Client: The target is a DUF3168 domain-containing protein from Burkholderiales.

Target sequence: MTVEDSIFAALKTLVADRVYRDVAPQTVTALPRITFQQVGGAPVNFVDAATLPDKKNARFQVNVWAADRDSAAALSRSVEDTLRAYTALQTTVLDEPTAVFEQDTRLYGTRQDFSFWF

Starting nanobody: QVQLQESGGGLVQAGGSLRLSCAASGSTSGIIATDWDRQAPGKQRELVATILSNGGTKYADSVKGRFTISRDNAKNTVYLQMNSLKPEDTAVYYCNAAVRLNEYYYTTYWGQGTQVTVSS

In silico complex, binder last:
């Protein structure tokens, strides 16, 4: 089970399964929806051995998309609360949600970064 | 490509027990999570329990301590053991499976549901 699998499983009920890695398919028009992508992470390196680490860190950007600002903000709060409660991910919230507006689609969104250990 | 078949529903008196089964067939190797949801008449569908492919479990607060989700990998079957049943547990119970289609996309497959009725 990958970290991406865990993110999908955690968030799917918030948006009726409309959770997509990177970008939603062009055929998807329904809102609200969530996209997520890895944007980094803190690598683990052992100084005294070639031993492989038993856990990995990943930094993910989670994006919420909705038809209006209040819906996007409410969903962003639900995403944060859900990820904090999802024990398998060991979530650290890295910033507050940043409001975004997609000009071409006129969608209201937030972006927010999380750290996961998995 | 995943088919789900629920069974084990029925009529039971308050305080009794039932075990629901969700048998999966088809391309089951891509299943990452299996859920039990329920829907009572006039109410929204709610999540009851989840079991992840790594064995992690999650429960709705209303069923914690009374319901247990488990999996038999040899039979491709997920169970919901429901103990100390209450009339408010009366609902149609659905299983669903979240499936990874490829590195970018997921989908869910749903069973048709099984009725659970708890009499006082």
């Amino acid at each position: 089970m990958t970290v991406e699998d865990s993110i999908f499983a955690a968030l799917k009920t918030l948006v009726a399964d409309r959770v997509y890695r990177d970008v939603a398919p062009q055929t998807v028009t329904a809102l609200p929806r969530i996209t997520f992508q890895q944007v980094g992470g803190a690598p683990v390196n052992f100084v005294d051995a070639a031993t492989l680490p038993d856990k990995k860190n990943a930094r993910f950007q989670v994006n919420v998309w909705a038809a209006d600002r209040d819906s996007a903000a409410a969903l962003s709060r639900s995403v944060e609360d859900t990820l904090r409660a999802y024990t398998a991910l060991q979530t650290t919230v890295l910033d507050e949600p940043t409001a975004v507006f997609e000009q071409d689609t006129r969608l209201y969104g937030t972006r927010q970064d999380f750290s996961f250990w998995f | 490509q995943v088919q789900l078949q629920e069974s084990g529903g029925g009529l039971v008196q308050a305080g009794g027990s039932l075990r629901l089964s969700c048998a999966a067939s088809g391309s089951t190797s891509g299943i990452i999570a299996t859920d039990w949801d329920r829907q009572a008449p006039g109410k929204q569908r709610e999540l009851v329990a989840t079991i992840l492919s790594n064995g992690g479990t999650k429960y709705a607060d209303s069923v914690k301590g009374r319901f247990t989700i488990s999996r038999d990998n040899a039979k491709n079957t997920v169970y919901l053991q429901m103990n100390s049943l209450k009339p408010e547990d009366t609902a149609v119970y659905y299983c669903n499976a979240a499936v990874r289609l490829n590195e970018y996309y997921y989908t869910t497959y749903w069973g048709q549901g099984t009725q659970v009725t708890v009499s006082s």

Consultant: The structures and outcomes here are all computed predictions, plausible but untested by experiment.

Client: Numbering each chain sequentially, what does L52Q do in the binder's CDR2?

Consultant: The mutant ranks worse than the starting design, our incumbent. Leucine rests against target M1; glutamine keeps that contact and adds a hydrogen bond to target Y86. That bond may not repay the cost of putting a polar amide beside a greasy methionine.

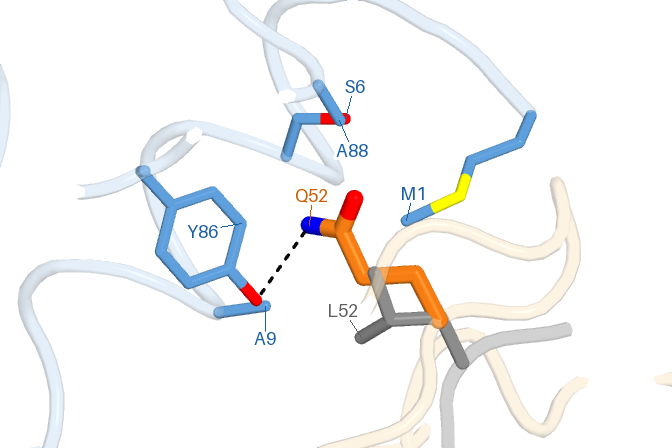
L52Q near target M1 and Y86, with the old side chain gray, the new one orange and target residues blue. Each close-up shows one of several predicted models, with close polar atoms joined by dashes; the description keeps to bonds found in a majority of the models.

Client: What about Y104F, in CDR3?

Consultant: It ranks about the same, so the incumbent stays. Tyrosine only grazes target R21 and D22. Phenylalanine sits closer to both, with a backbone-to-backbone hydrogen bond to R21, but these contacts bring no evident benefit.

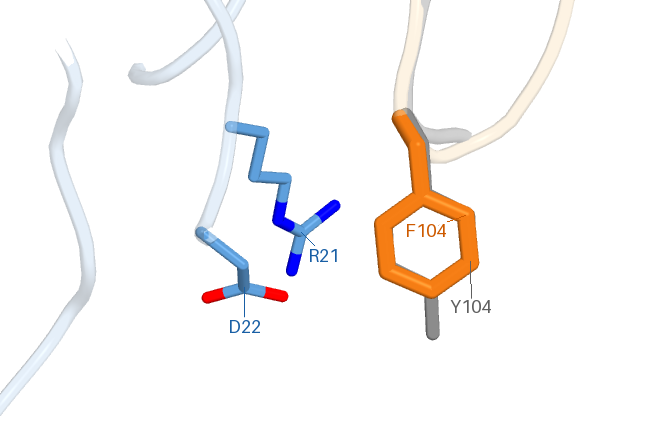
Y104F beside target R21 and D22.

Client: And D35W, in CDR1?

Consultant: That ranks far worse. The aspartate forms a salt bridge with target K12, whereas the mutant cannot be placed reliably on the target. Both the lost charge and tryptophan's bulk could be responsible.

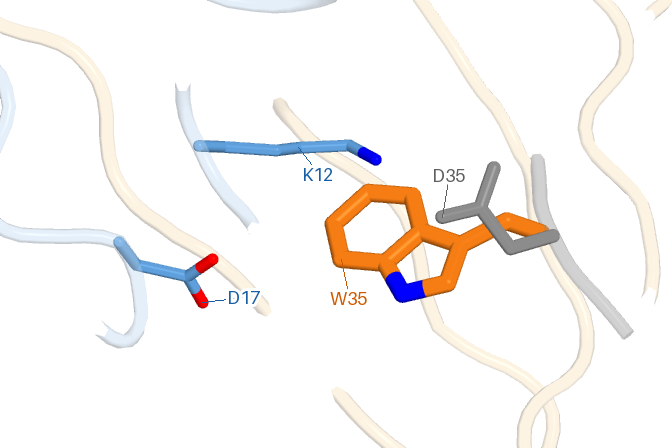
D35W with target K12 and D17.

Client: How does Y106F fare in CDR3?

Consultant: It ranks worse. Tyrosine lies against target D5 and F8 and hydrogen-bonds to the side chain and backbone of D5. Phenylalanine still meets both residues, plus target E4, but loses the hydrogen bonding, which suggests that the hydroxyl matters.

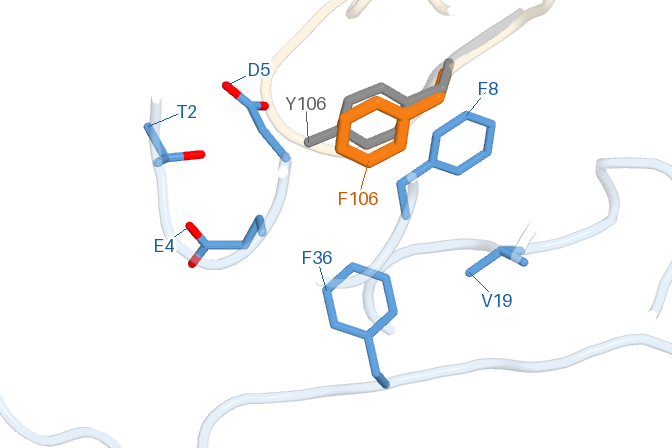
Y106F among target E4, D5 and F8.

Client: What happens with D35P?

Consultant: This mutant ranks worse. The salt bridge to target K12 gives way to a faint contact. Elsewhere, binder R100 loses its hydrogen bond to target T2, while binder K58 comes against target Y86. As with tryptophan, the missing negative charge is a likely cause.

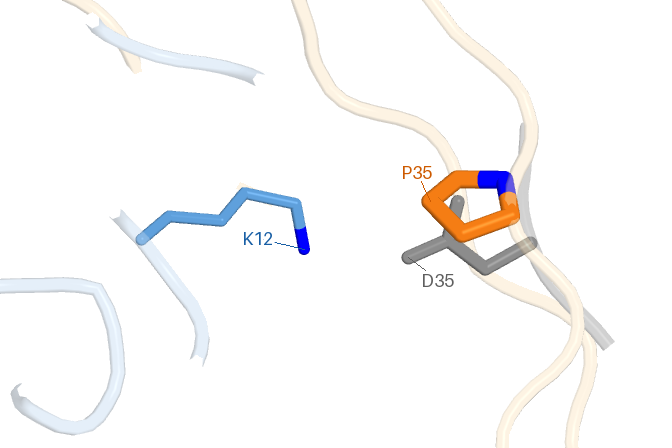
D35P next to target K12.

Client: What does T108K do in CDR3?

Consultant: It ranks far worse. Threonine touches target D17 and hydrogen-bonds to it; with lysine, no dependable complex is predicted. Lysine might seem a good partner for aspartate, but it may be too long for this spot.

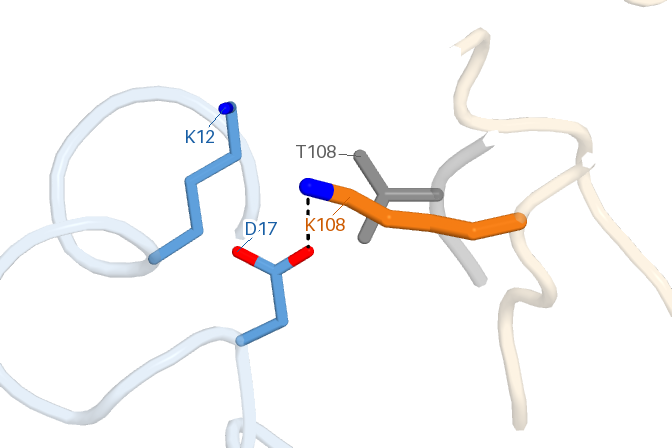
T108K with target K12 and D17.

Client: And T108Y at the same position?

Consultant: Tyrosine also ranks far worse, with no trustworthy pose to show what replaces the hydrogen bond to target D17. Two chemically different large residues fare alike, so I suspect space is limited.

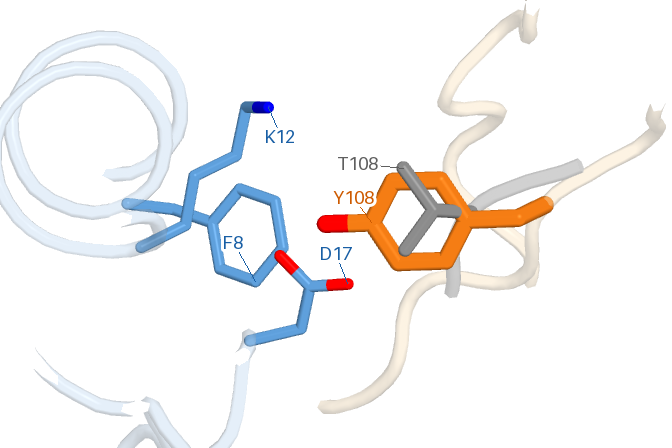
T108Y with target F8, K12 and D17.

Client: Suppose I32R, in CDR1, comes together with Y104S?

Consultant: The pair ranks worse. Arginine keeps isoleucine's contact with target D5 and adds a salt bridge to it. Serine brushes target R21 but loses the faint contact with D22. These contacts don't explain the decline, and neither mutation can be blamed alone.

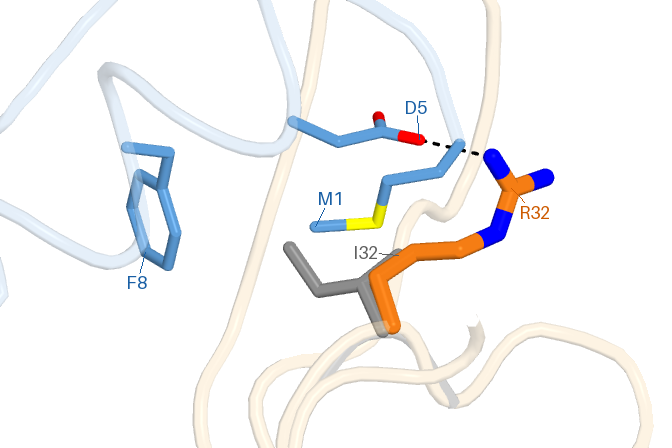
I32R near target M1, D5 and F8.

Client: How about E103Y with Y106I, both in CDR3?

Consultant: Together they rank far worse, and the binder's placement becomes uncertain. In the incumbent, the backbone of E103 hydrogen-bonds to target R21, and binder Y106 engages target D5 and F8. Losing that tyrosine plausibly hurts, given Y106F, but E103Y may contribute too.

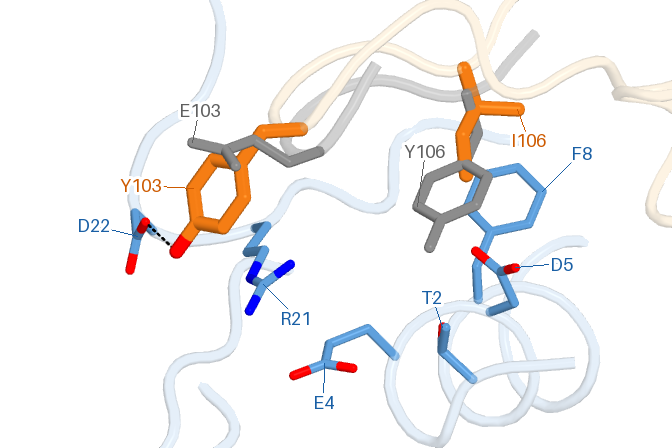
E103Y and Y106I with target D5, F8, R21 and D22.

Client: And L52N with S53L, in CDR2?

Consultant: That mutant ranks worse. Asparagine stays against target M1 and adds a hydrogen bond to target Y86, while the new leucine meets M1 more fully than serine does. This echoes L52Q, though the two mutations' effects cannot be separated.

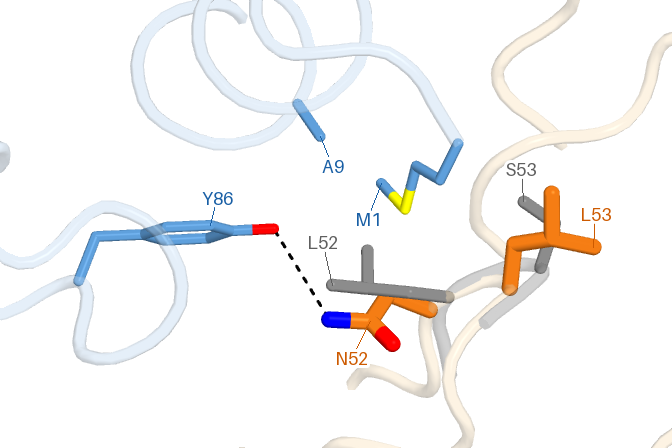
L52N and S53L near target M1, A9 and Y86.

Client: What comes of Y104R with T108S?

Consultant: This pair ranks better and becomes the incumbent. Position 104 remains peripheral, skimming target R21 and V23 instead of R21 and D22. Serine preserves the hydrogen bond to target D17 and adds one through its own backbone. Shedding threonine's methyl group may let the loop settle, but this mutant alone cannot assign the credit.

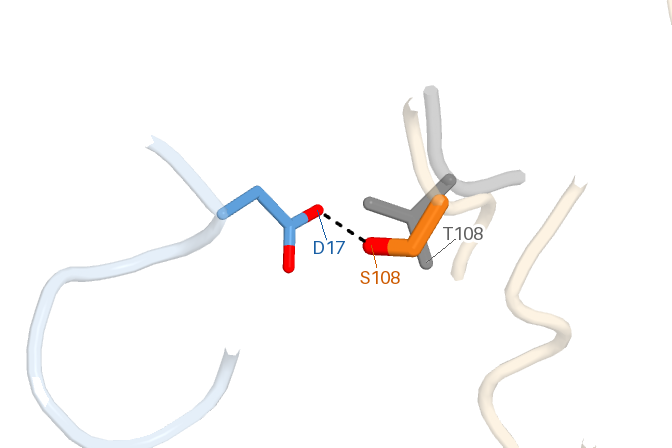
T108S beside target D17.

Client: From there, what does R104G do?

Consultant: It ranks worse. The light touch on target V23 disappears, as does the backbone hydrogen bond from binder E103 to target R21. Glycine's flexibility may loosen the loop, so even a peripheral residue can matter to its neighbors.

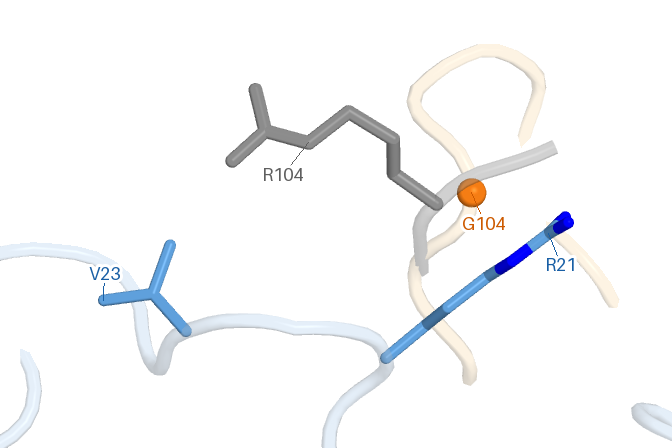
R104G with target R21 and V23.

Client: What about I32F?

Consultant: It ranks better and is carried forward. Isoleucine leans on target D5, while phenylalanine reaches both D5 and F8 on the same helix. The larger ring probably supplies nonpolar contact that suits the target's aromatic side chain.

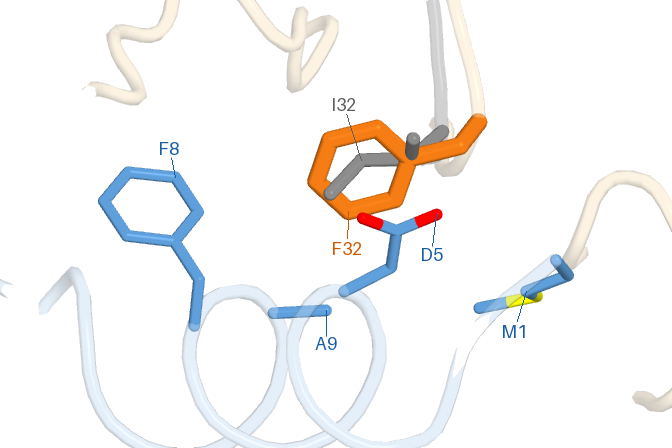
I32F near target D5 and F8.

Client: And F32V?

Consultant: Valine ranks far worse. It keeps target D5 but loses F8, supporting the idea that reach matters here. Binder N54 gains contact with target M1, while binder R100 ends up near target R21, where the like charges may repel.

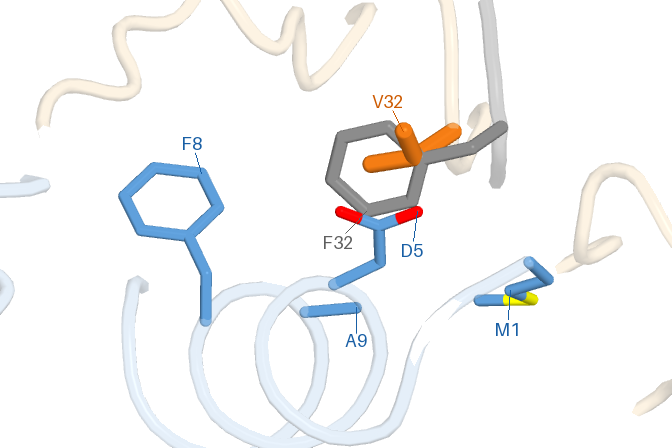
F32V near target D5 and F8.

Client: How does D35P fare on the present incumbent?

Consultant: Here it ranks far worse, with no credible docked arrangement. Proline again removes the charge that pairs with target K12, and it may also distort the binder's backbone.

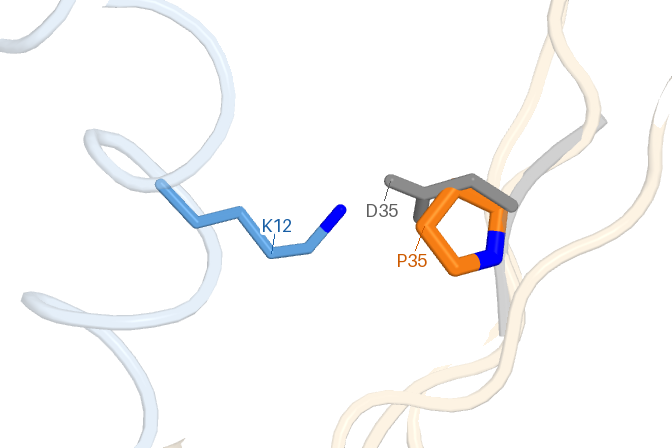
D35P laid onto the earlier design's pose, beside target K12.

Client: What about F32P together with T50N, in CDR2?

Consultant: The combination ranks far worse and yields no reliable pose. It removes the ring lying against target D5 and F8, along with a threonine that hardly reaches target Y86. F32V makes the lost ring a reasonable suspect, but neither mutation is isolated.

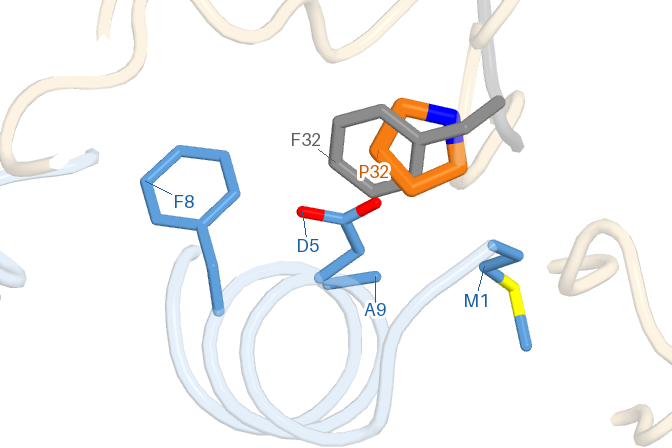
F32P near target D5 and F8.

Client: What does K58V do in CDR2?

Consultant: The mutant ranks better and takes over as incumbent. Lysine contacts target Y86 and hydrogen-bonds to the backbone of target A85. Valine gives up that bond and nestles against Y86 and A88, so a compact nonpolar group may suit this patch. Binder N54 and S108 also gain contact with target M1 and K12, respectively.

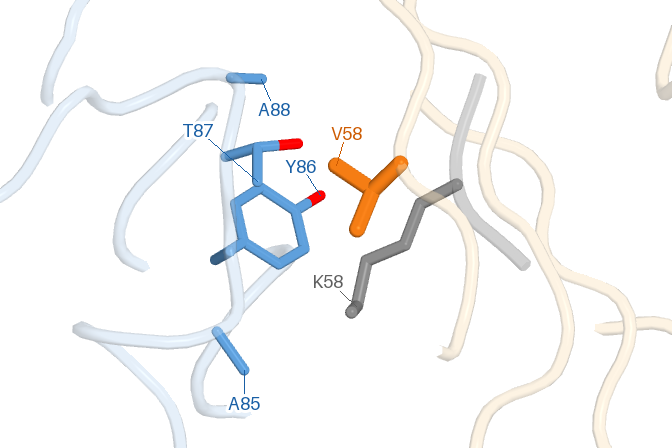
K58V with target A85, Y86 and A88.

Client: And R104Y, restoring the original residue?

Consultant: It ranks about level, so arginine stays. Arginine lightly touches target R21, D22 and V23, and tyrosine only R21. This indifference suggests that T108S drives the earlier paired gain, although the background has since changed.

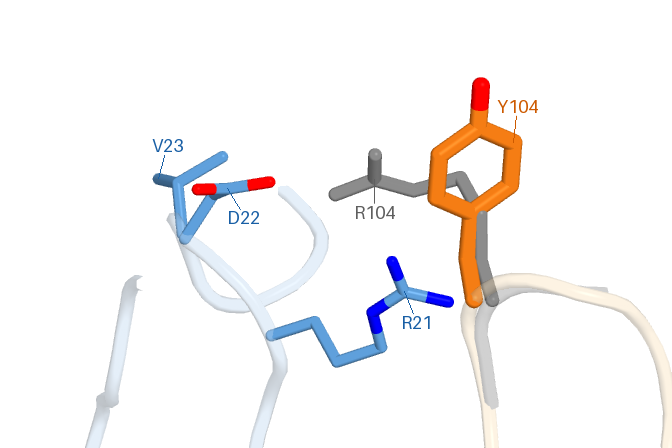
R104Y with target R21, D22 and V23.

Client: Which design comes out best overall?

Consultant: The incumbent carrying I32F, K58V, Y104R and T108S. It ranks far better than the start, and its interface is predicted with confidence.

Final nanobody: QVQLQESGGGLVQAGGSLRLSCAASGSTSGIFATDWDRQAPGKQRELVATILSNGGTVYADSVKGRFTISRDNAKNTVYLQMNSLKPEDTAVYYCNAAVRLNERYYTSYWGQGTQVTVSS

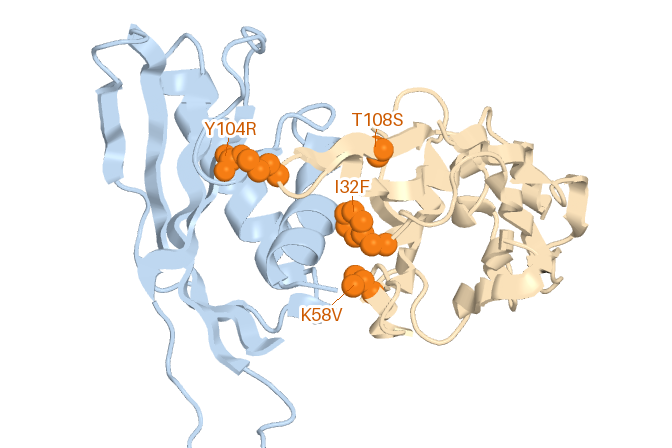
The final complex, with the target pale blue, the binder pale orange and side chains that differ from the start as orange spheres.

Client: So what does this target want from a binder?

Consultant: The predictions favor aromatic rings against target D5 and F8: phenylalanine at binder position 32 and tyrosine, with its hydroxyl, at 106. They favor aspartate at 35 to pair with target K12, and a small hydrogen-bonding residue, probably best serine, at 108 beside target D17. Nonpolar side chains suit 52, against target M1, and 58, against target Y86 and A88. The best design also retains binder R100's salt bridge to target D5 and binder E103's backbone bond to target R21.

Binder position 104 accepts tyrosine, phenylalanine or arginine, but glycine is best avoided. The predictions also discourage bulk at 108, shrinking 32, removing the charge at 35 and placing an amide at 52, even where that adds a hydrogen bond.